Fitting a minibinder to the aromatic face of CspD

The site on cold shock-like protein CspD posed a mixed chemical problem: a tryptophan and several phenylalanines lay exposed on a beta sheet, bordered by charged and polar side chains. A binder had to cover the rings while accommodating neighbours that are ordinarily surrounded by water.

Target sequence: MDIGIVKWFNNVKGFGFITSDVCEGDIFAHFSEIQAEGYRSLKVGQKVQFELVQGERGASASNITPISEKTL

Starting minibinder, 83 residues: SPEDKALEKVLLPVGEKIVDKYVPDNPELAAEIKRLVKKALPWILAIPKAEAGGGVVSEDALKKYVTDVVLDMVKQLKEAANQ

The binder's second helix initially ran across target F15, F17 and F28, reaching K7 and D26 at one end and R57 at the other. Its third helix covered target W8 and K13. All structures and outcomes here were computed rather than measured, with each effect obtained by comparing predicted interfaces. Each variant was built from and judged against the working design, meaning the best one so far.

For binding to the target, I18->V + V19->I + K75->R was predicted to be neutral. These conservative mutations, two in the first helix and one in the third, involved no lasting contact with CspD before or after. The starting sequence remained the working design.

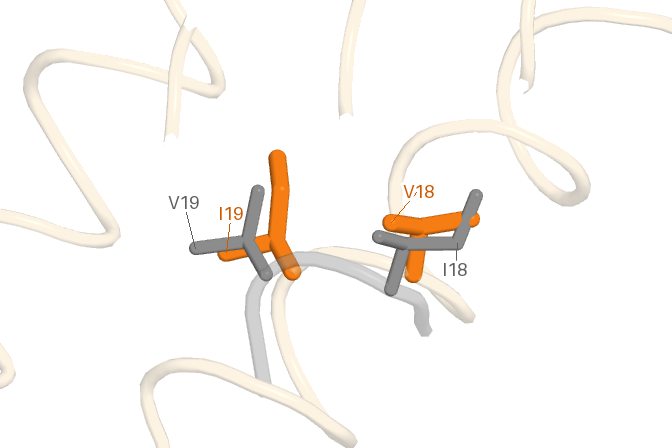
Binder I18->V + V19->I, with old side chains gray and new ones orange; target residues, blue in close-ups, are too distant to appear. These views use one predicted model apiece and draw its polar contacts as dashes; a bond that most other predictions lack is treated as absent in the text.

The next variant carried L36->P, and the computed verdict was destabilizing for binding. In the second helix, leucine had rested against target K7, F17 and D26. Proline reached only K7, and binder E32 lost its salt bridge to that lysine. Proline also lacks the amide hydrogen that a helix relies on, so backbone strain may have contributed.

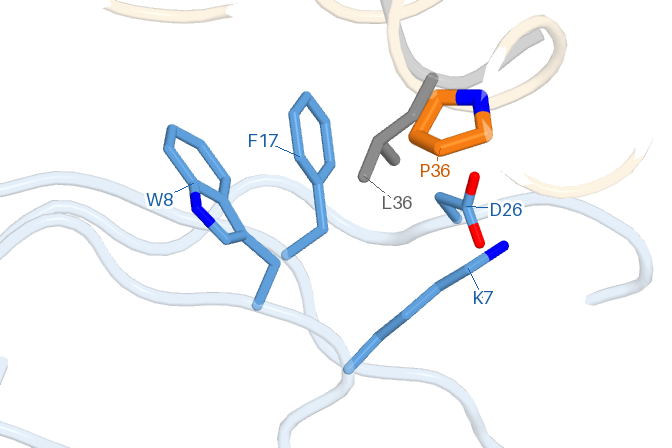
Binder L36->P beside target K7, W8, F17 and D26.

The modelled consequence of L36->Y + Q76->Y for complex formation was a large loss. Binder Y36 added hydrogen bonds to target K7 and D26, while Y76, in the third helix, bonded to the target backbone at K7 instead of F9. Meanwhile, binder E32 lost its salt bridge and binder D72 its hydrogen bond to target W8. The larger rings may have displaced their neighbours, though neither could be blamed individually.

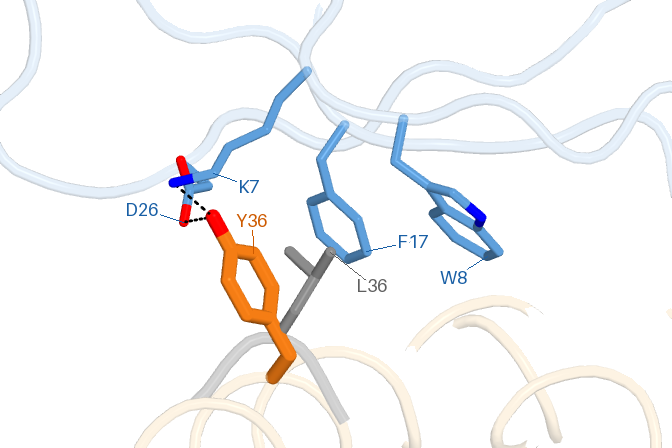
Binder L36->Y with target K7, W8, F17 and D26.

K39->A + A80->V had a favorable predicted effect on binding and entered the working design. In the second helix, alanine kept the lysine's contact with target F17 but gave up D26. Near the end of the third, valine settled against target V44, which alanine had only grazed. Better hydrophobic coverage was a plausible reason, but the mutations were not tested apart.

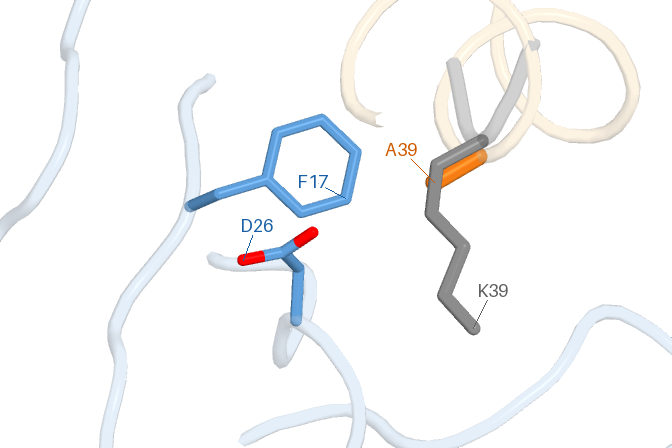
Binder K39->A near target F17 and D26.

For binding, A46->L + Y65->W + D68->N was predicted to be detrimental. Leucine still met target R57, and tryptophan still lay against target K13 and F15, but the uncharged asparagine gave up the salt bridge to K13. Binder I44 also left target F15, while binder D72 and L77 gained packing against W8. Either the lost charge or the added bulk could have been responsible.

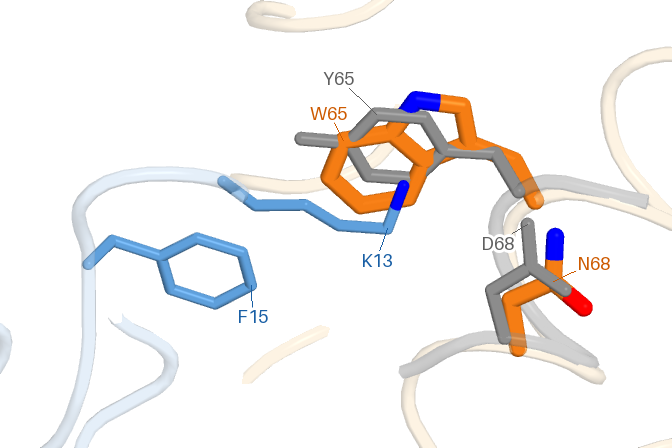
Binder Y65->W + D68->N beside target K13 and F15.

With L36->T alone, the computed verdict was neutral for binding. Threonine stayed against target F17 and replaced leucine's packing on K7 and D26 with hydrogen bonds, as its methyl and hydroxyl groups allow. Elsewhere, binder I44 lost target F15 and binder D68 lost its salt bridge, perhaps offsetting any benefit. The working design kept leucine.

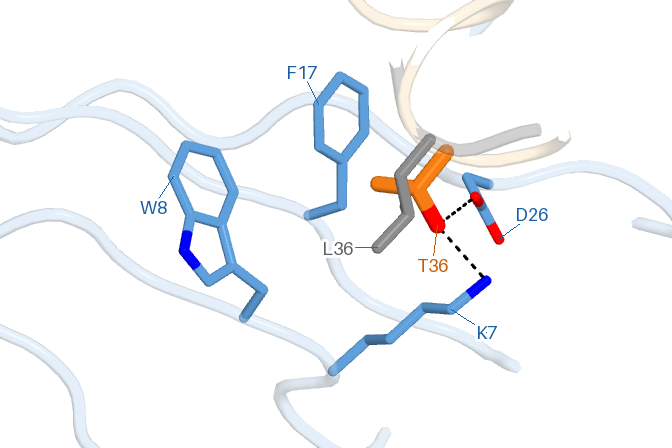
Binder L36->T among target K7, W8, F17 and D26.

A46->L by itself made no appreciable difference to modelled complex formation. Either side chain at this second-helix position touched target R57, and binder I44 again lost target F15. This suggested that the earlier loss involving A46->L owed more to the mutations at binder positions 65 and 68, or to the combination.

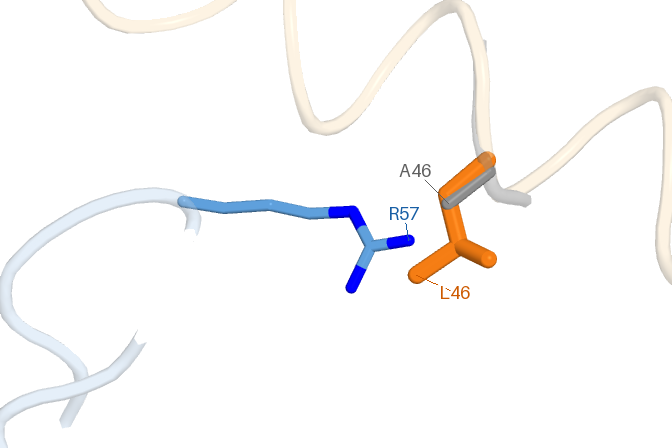
Binder A46->L next to target R57.

The predicted effect of I44->V + D72->L on binding was unfavorable. Valine preserved the contact with target F15, but leucine could not reproduce the aspartate's hydrogen bonds to target W8 and N10 and leaned on K13 instead. Packing also shifted along both contacting helices. The missing polar bonds seemed the likelier cause, although the pair left that unproven.

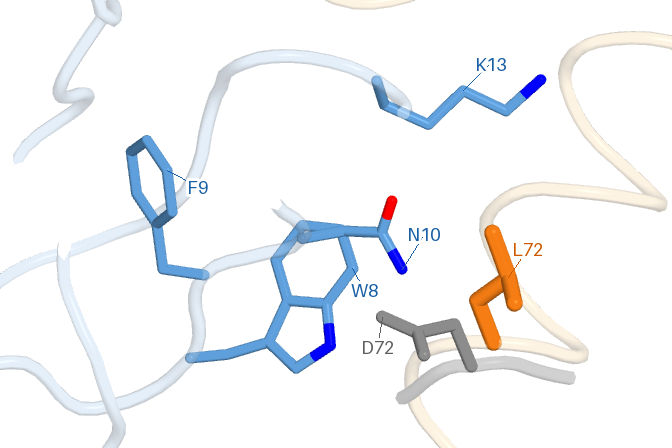
Binder D72->L with target W8, F9, N10 and K13.

For binding to CspD, E28->A + L36->T was expected to be neutral. Binder position 28, in the second helix, had no regular target partner in either form. Threonine again hydrogen-bonded to target K7 and D26 while touching F17, and again the exchange appeared roughly even. Neither mutation was kept.

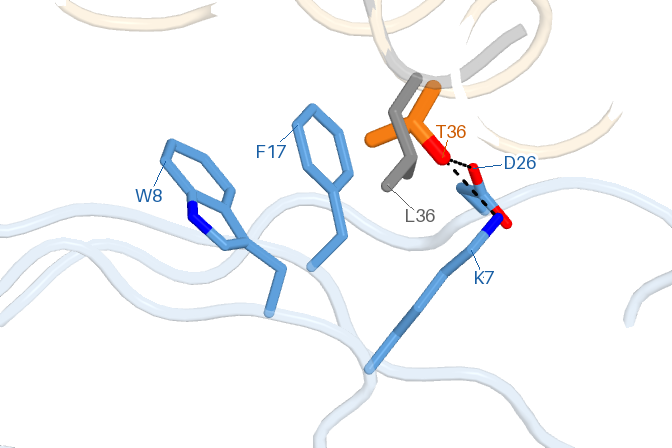
Binder L36->T shown with target K7, W8, F17 and D26.

Another variant combined L36->F + V80->L, and the computed verdict was strongly destabilizing for binding. Phenylalanine retained target K7, F17 and D26 as partners, and the new leucine retained V44, so the contacts alone did not explain the result. Both side chains grew, and either might have held the helices in a poorer position.

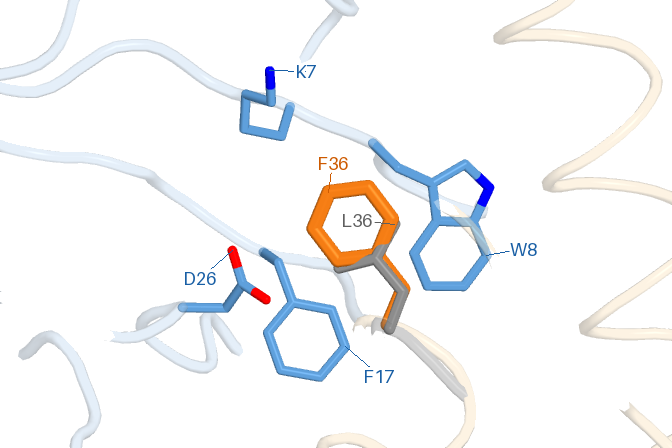
Binder L36->F beside target K7, W8, F17 and D26.

R35->V + A40->V left modelled complex formation about where it was. In the second helix, removing the arginine took a positive charge away from target K7 and left a valine just brushing D26. Binder V40 reached target F15 as well as F17. Against these apparent gains, binder I44 lost F15 and binder D68 lost its salt bridge to target K13.

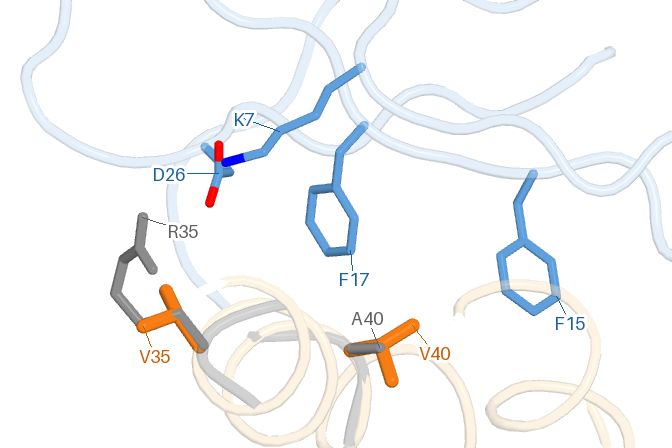
Binder R35->V + A40->V with target K7, F15, F17 and D26.

The effect of E28->A + E32->D on predicted binding was neutral. Binder position 28 remained out of contact. At position 32, also in the second helix, the shorter aspartate kept the salt bridge to target K7 without glutamate's additional packing, suggesting that charge mattered more there than length.

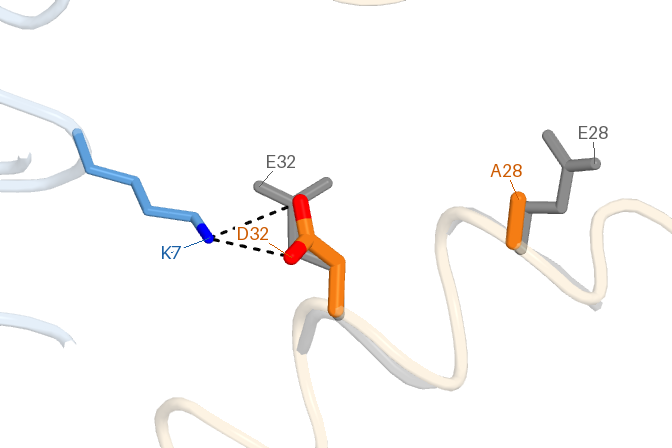
Binder E28->A + E32->D with target K7.

For binding to the target, A6->R + E32->D + L36->T was predicted to be beneficial, and all three joined the working design. Binder D32 paired with target K7, T36 hydrogen-bonded to K7 and D26, and R6 in the first helix made no persistent contact. Binder D68 lost its salt bridge and I44 its contact with target F15. Since D32 and T36 had each appeared in neutral variants, they may have fitted better together, or the arginine may have helped indirectly.

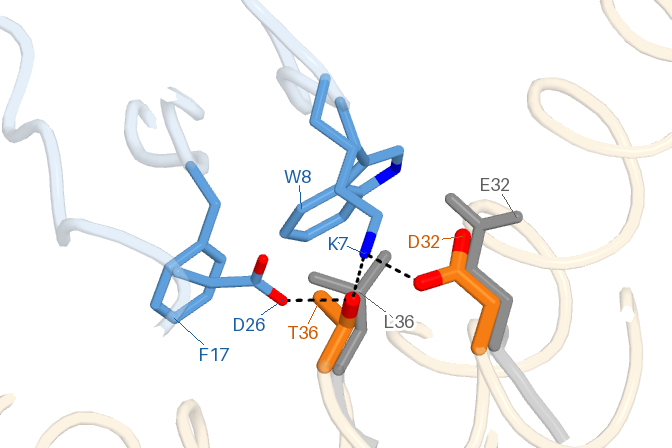
Binder E32->D + L36->T near target K7, W8, F17 and D26.

For the variant D32->A + A39->I + W43->R, the computed verdict was strongly destabilizing for binding. Alanine abolished the salt bridge to target K7, and isoleucine left F17 and scarcely reached D26. In the second helix, tryptophan had lain against target F28, R57 and S60. Arginine packed against F17, F28 and R57 and hydrogen-bonded to S60 and the backbone of R57, G58 and A59, but those bonds evidently could not compensate for the combined changes.

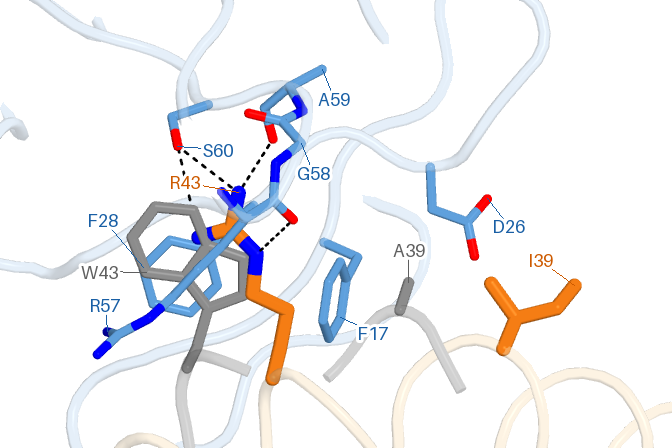
Binder A39->I + W43->R with target F17, D26, F28 and R57 through S60.

The consequence of P42->Y + M73->Y + L77->Y for complex formation was a large predicted loss. Binder positions 42 and 77 traded packing on target R57 and K7, respectively, for hydrogen bonds involving backbone atoms. Binder Y73 stayed on target W8, but D72 lost its hydrogen bond to that ring and Q76 its packing there. Crowding around the target tryptophan was one reasonable reading.

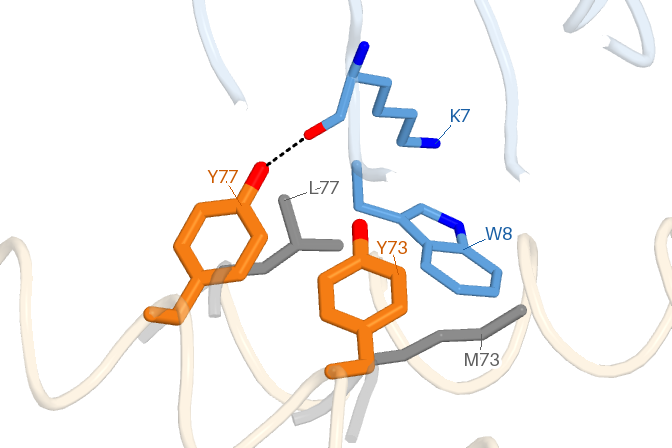
Binder M73->Y + L77->Y beside target K7 and W8.

W43->V alone had a strongly unfavorable effect on modelled binding. Valine touched target F15 and F28 but no longer reached R57 or S60. Binder P42 and I47 also lost their packing on target R57 and F28, and T36 its bond to D26, although the D68 salt bridge returned. The broad indole apparently bridged the target's sheet and loop in a way that a small branched side chain could not.

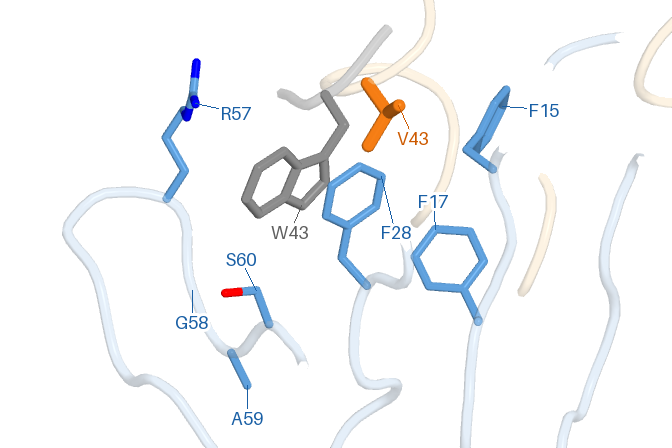
Binder W43->V among target F15, F17, F28 and R57 through S60.

For binding, E8->I + K64->A was predicted to be neutral. These positions, in the binder's first and third helices, had no sustained target contact before or after, consistent with their charges contributing little to the interface.

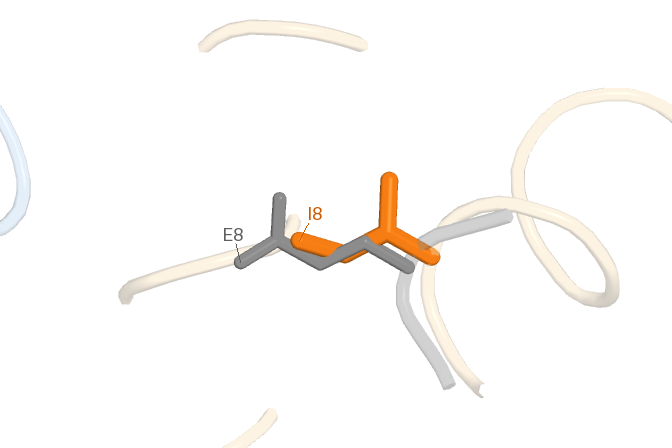
Binder E8->I, with no target residue near enough to draw.

The variant D32->E + Y65->E + Q76->Y was computed to be strongly destabilizing for binding. Binder E32 kept the salt bridge to target K7. E65 formed one with target K13 but surrendered tyrosine's packing on K13 and F15. Y76 stayed on target W8 while losing V44 and the backbone hydrogen bond to F9. Both variants containing Q76->Y had lost that bond and fared badly, which implicated the mutation without isolating it.

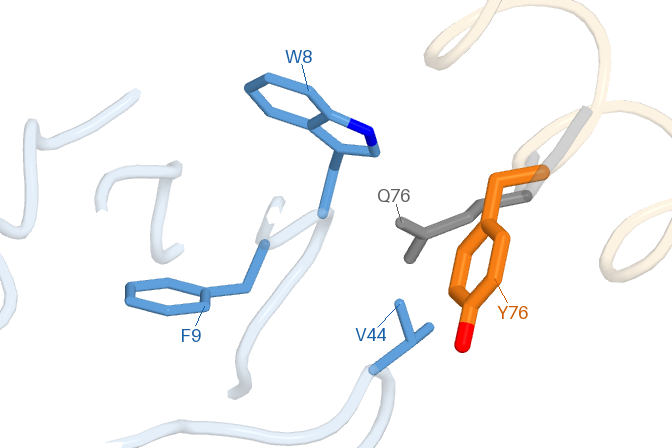
Binder Q76->Y next to target W8, F9 and V44.

The modelled consequence of P48->T for complex formation was a gain, and it was carried forward. Neither residue held a contact with the target, so the contacts offered no explanation. Replacing proline may have eased the end of the second helix, beside binder I47, which lay against target F15 and F28.

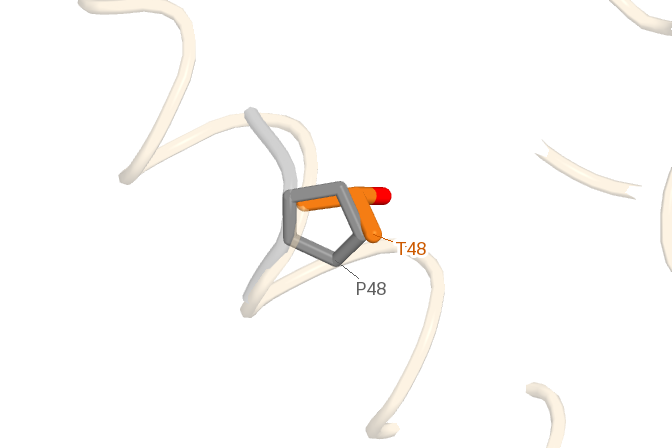
Binder P48->T, with no target residue close enough to show.

That variant was the best overall, and its predicted binding was far better than at the start, with a confidently modelled interface. It carried A6->R + E32->D + L36->T + K39->A + P48->T + A80->V.

Final sequence: SPEDKRLEKVLLPVGEKIVDKYVPDNPELAADIKRTVKAALPWILAITKAEAGGGVVSEDALKKYVTDVVLDMVKQLKEVANQ

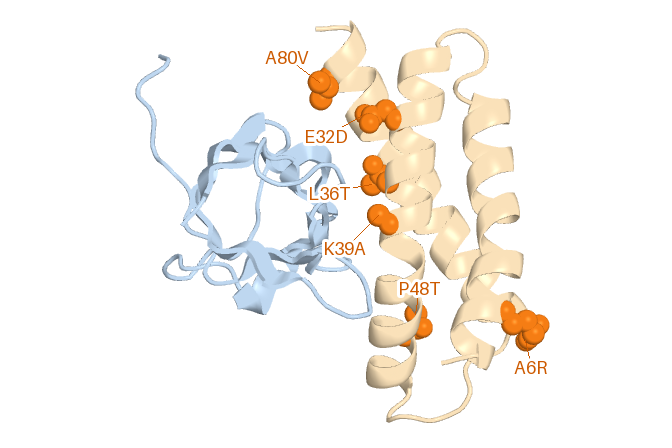
The whole final complex, with the target pale blue, the binder pale orange and side chains that differ from the start as orange spheres.

Taken together, the predictions favored a binder that covered the target's rings with nonpolar surface and placed polar groups around them. The clearest case was a broad aromatic at binder position 43, spanning target F28, R57 and S60. Binder A39 and A40 lay over target F17, while I47, Y65 and V69 covered F15, M73 met W8, and V80 met V44. At the margins, the favored design offered an acid at 32 to target K7 and a compact threonine at 36 to K7 and D26, with leucine comparable in a direct exchange. It also preserved the hydrogen bonds from binder D72 to target W8 and N10, and from Q76 to the F9 backbone.

The predictions argued directly against proline at binder position 36 and valine at 43. Less directly, because the mutations came in groups, they argued against aromatic rings at 36, tyrosines crowded around target W8, and a nonpolar residue at 72. New hydrogen bonds or salt bridges were no guarantee of better predicted binding when they came at the expense of the existing fit.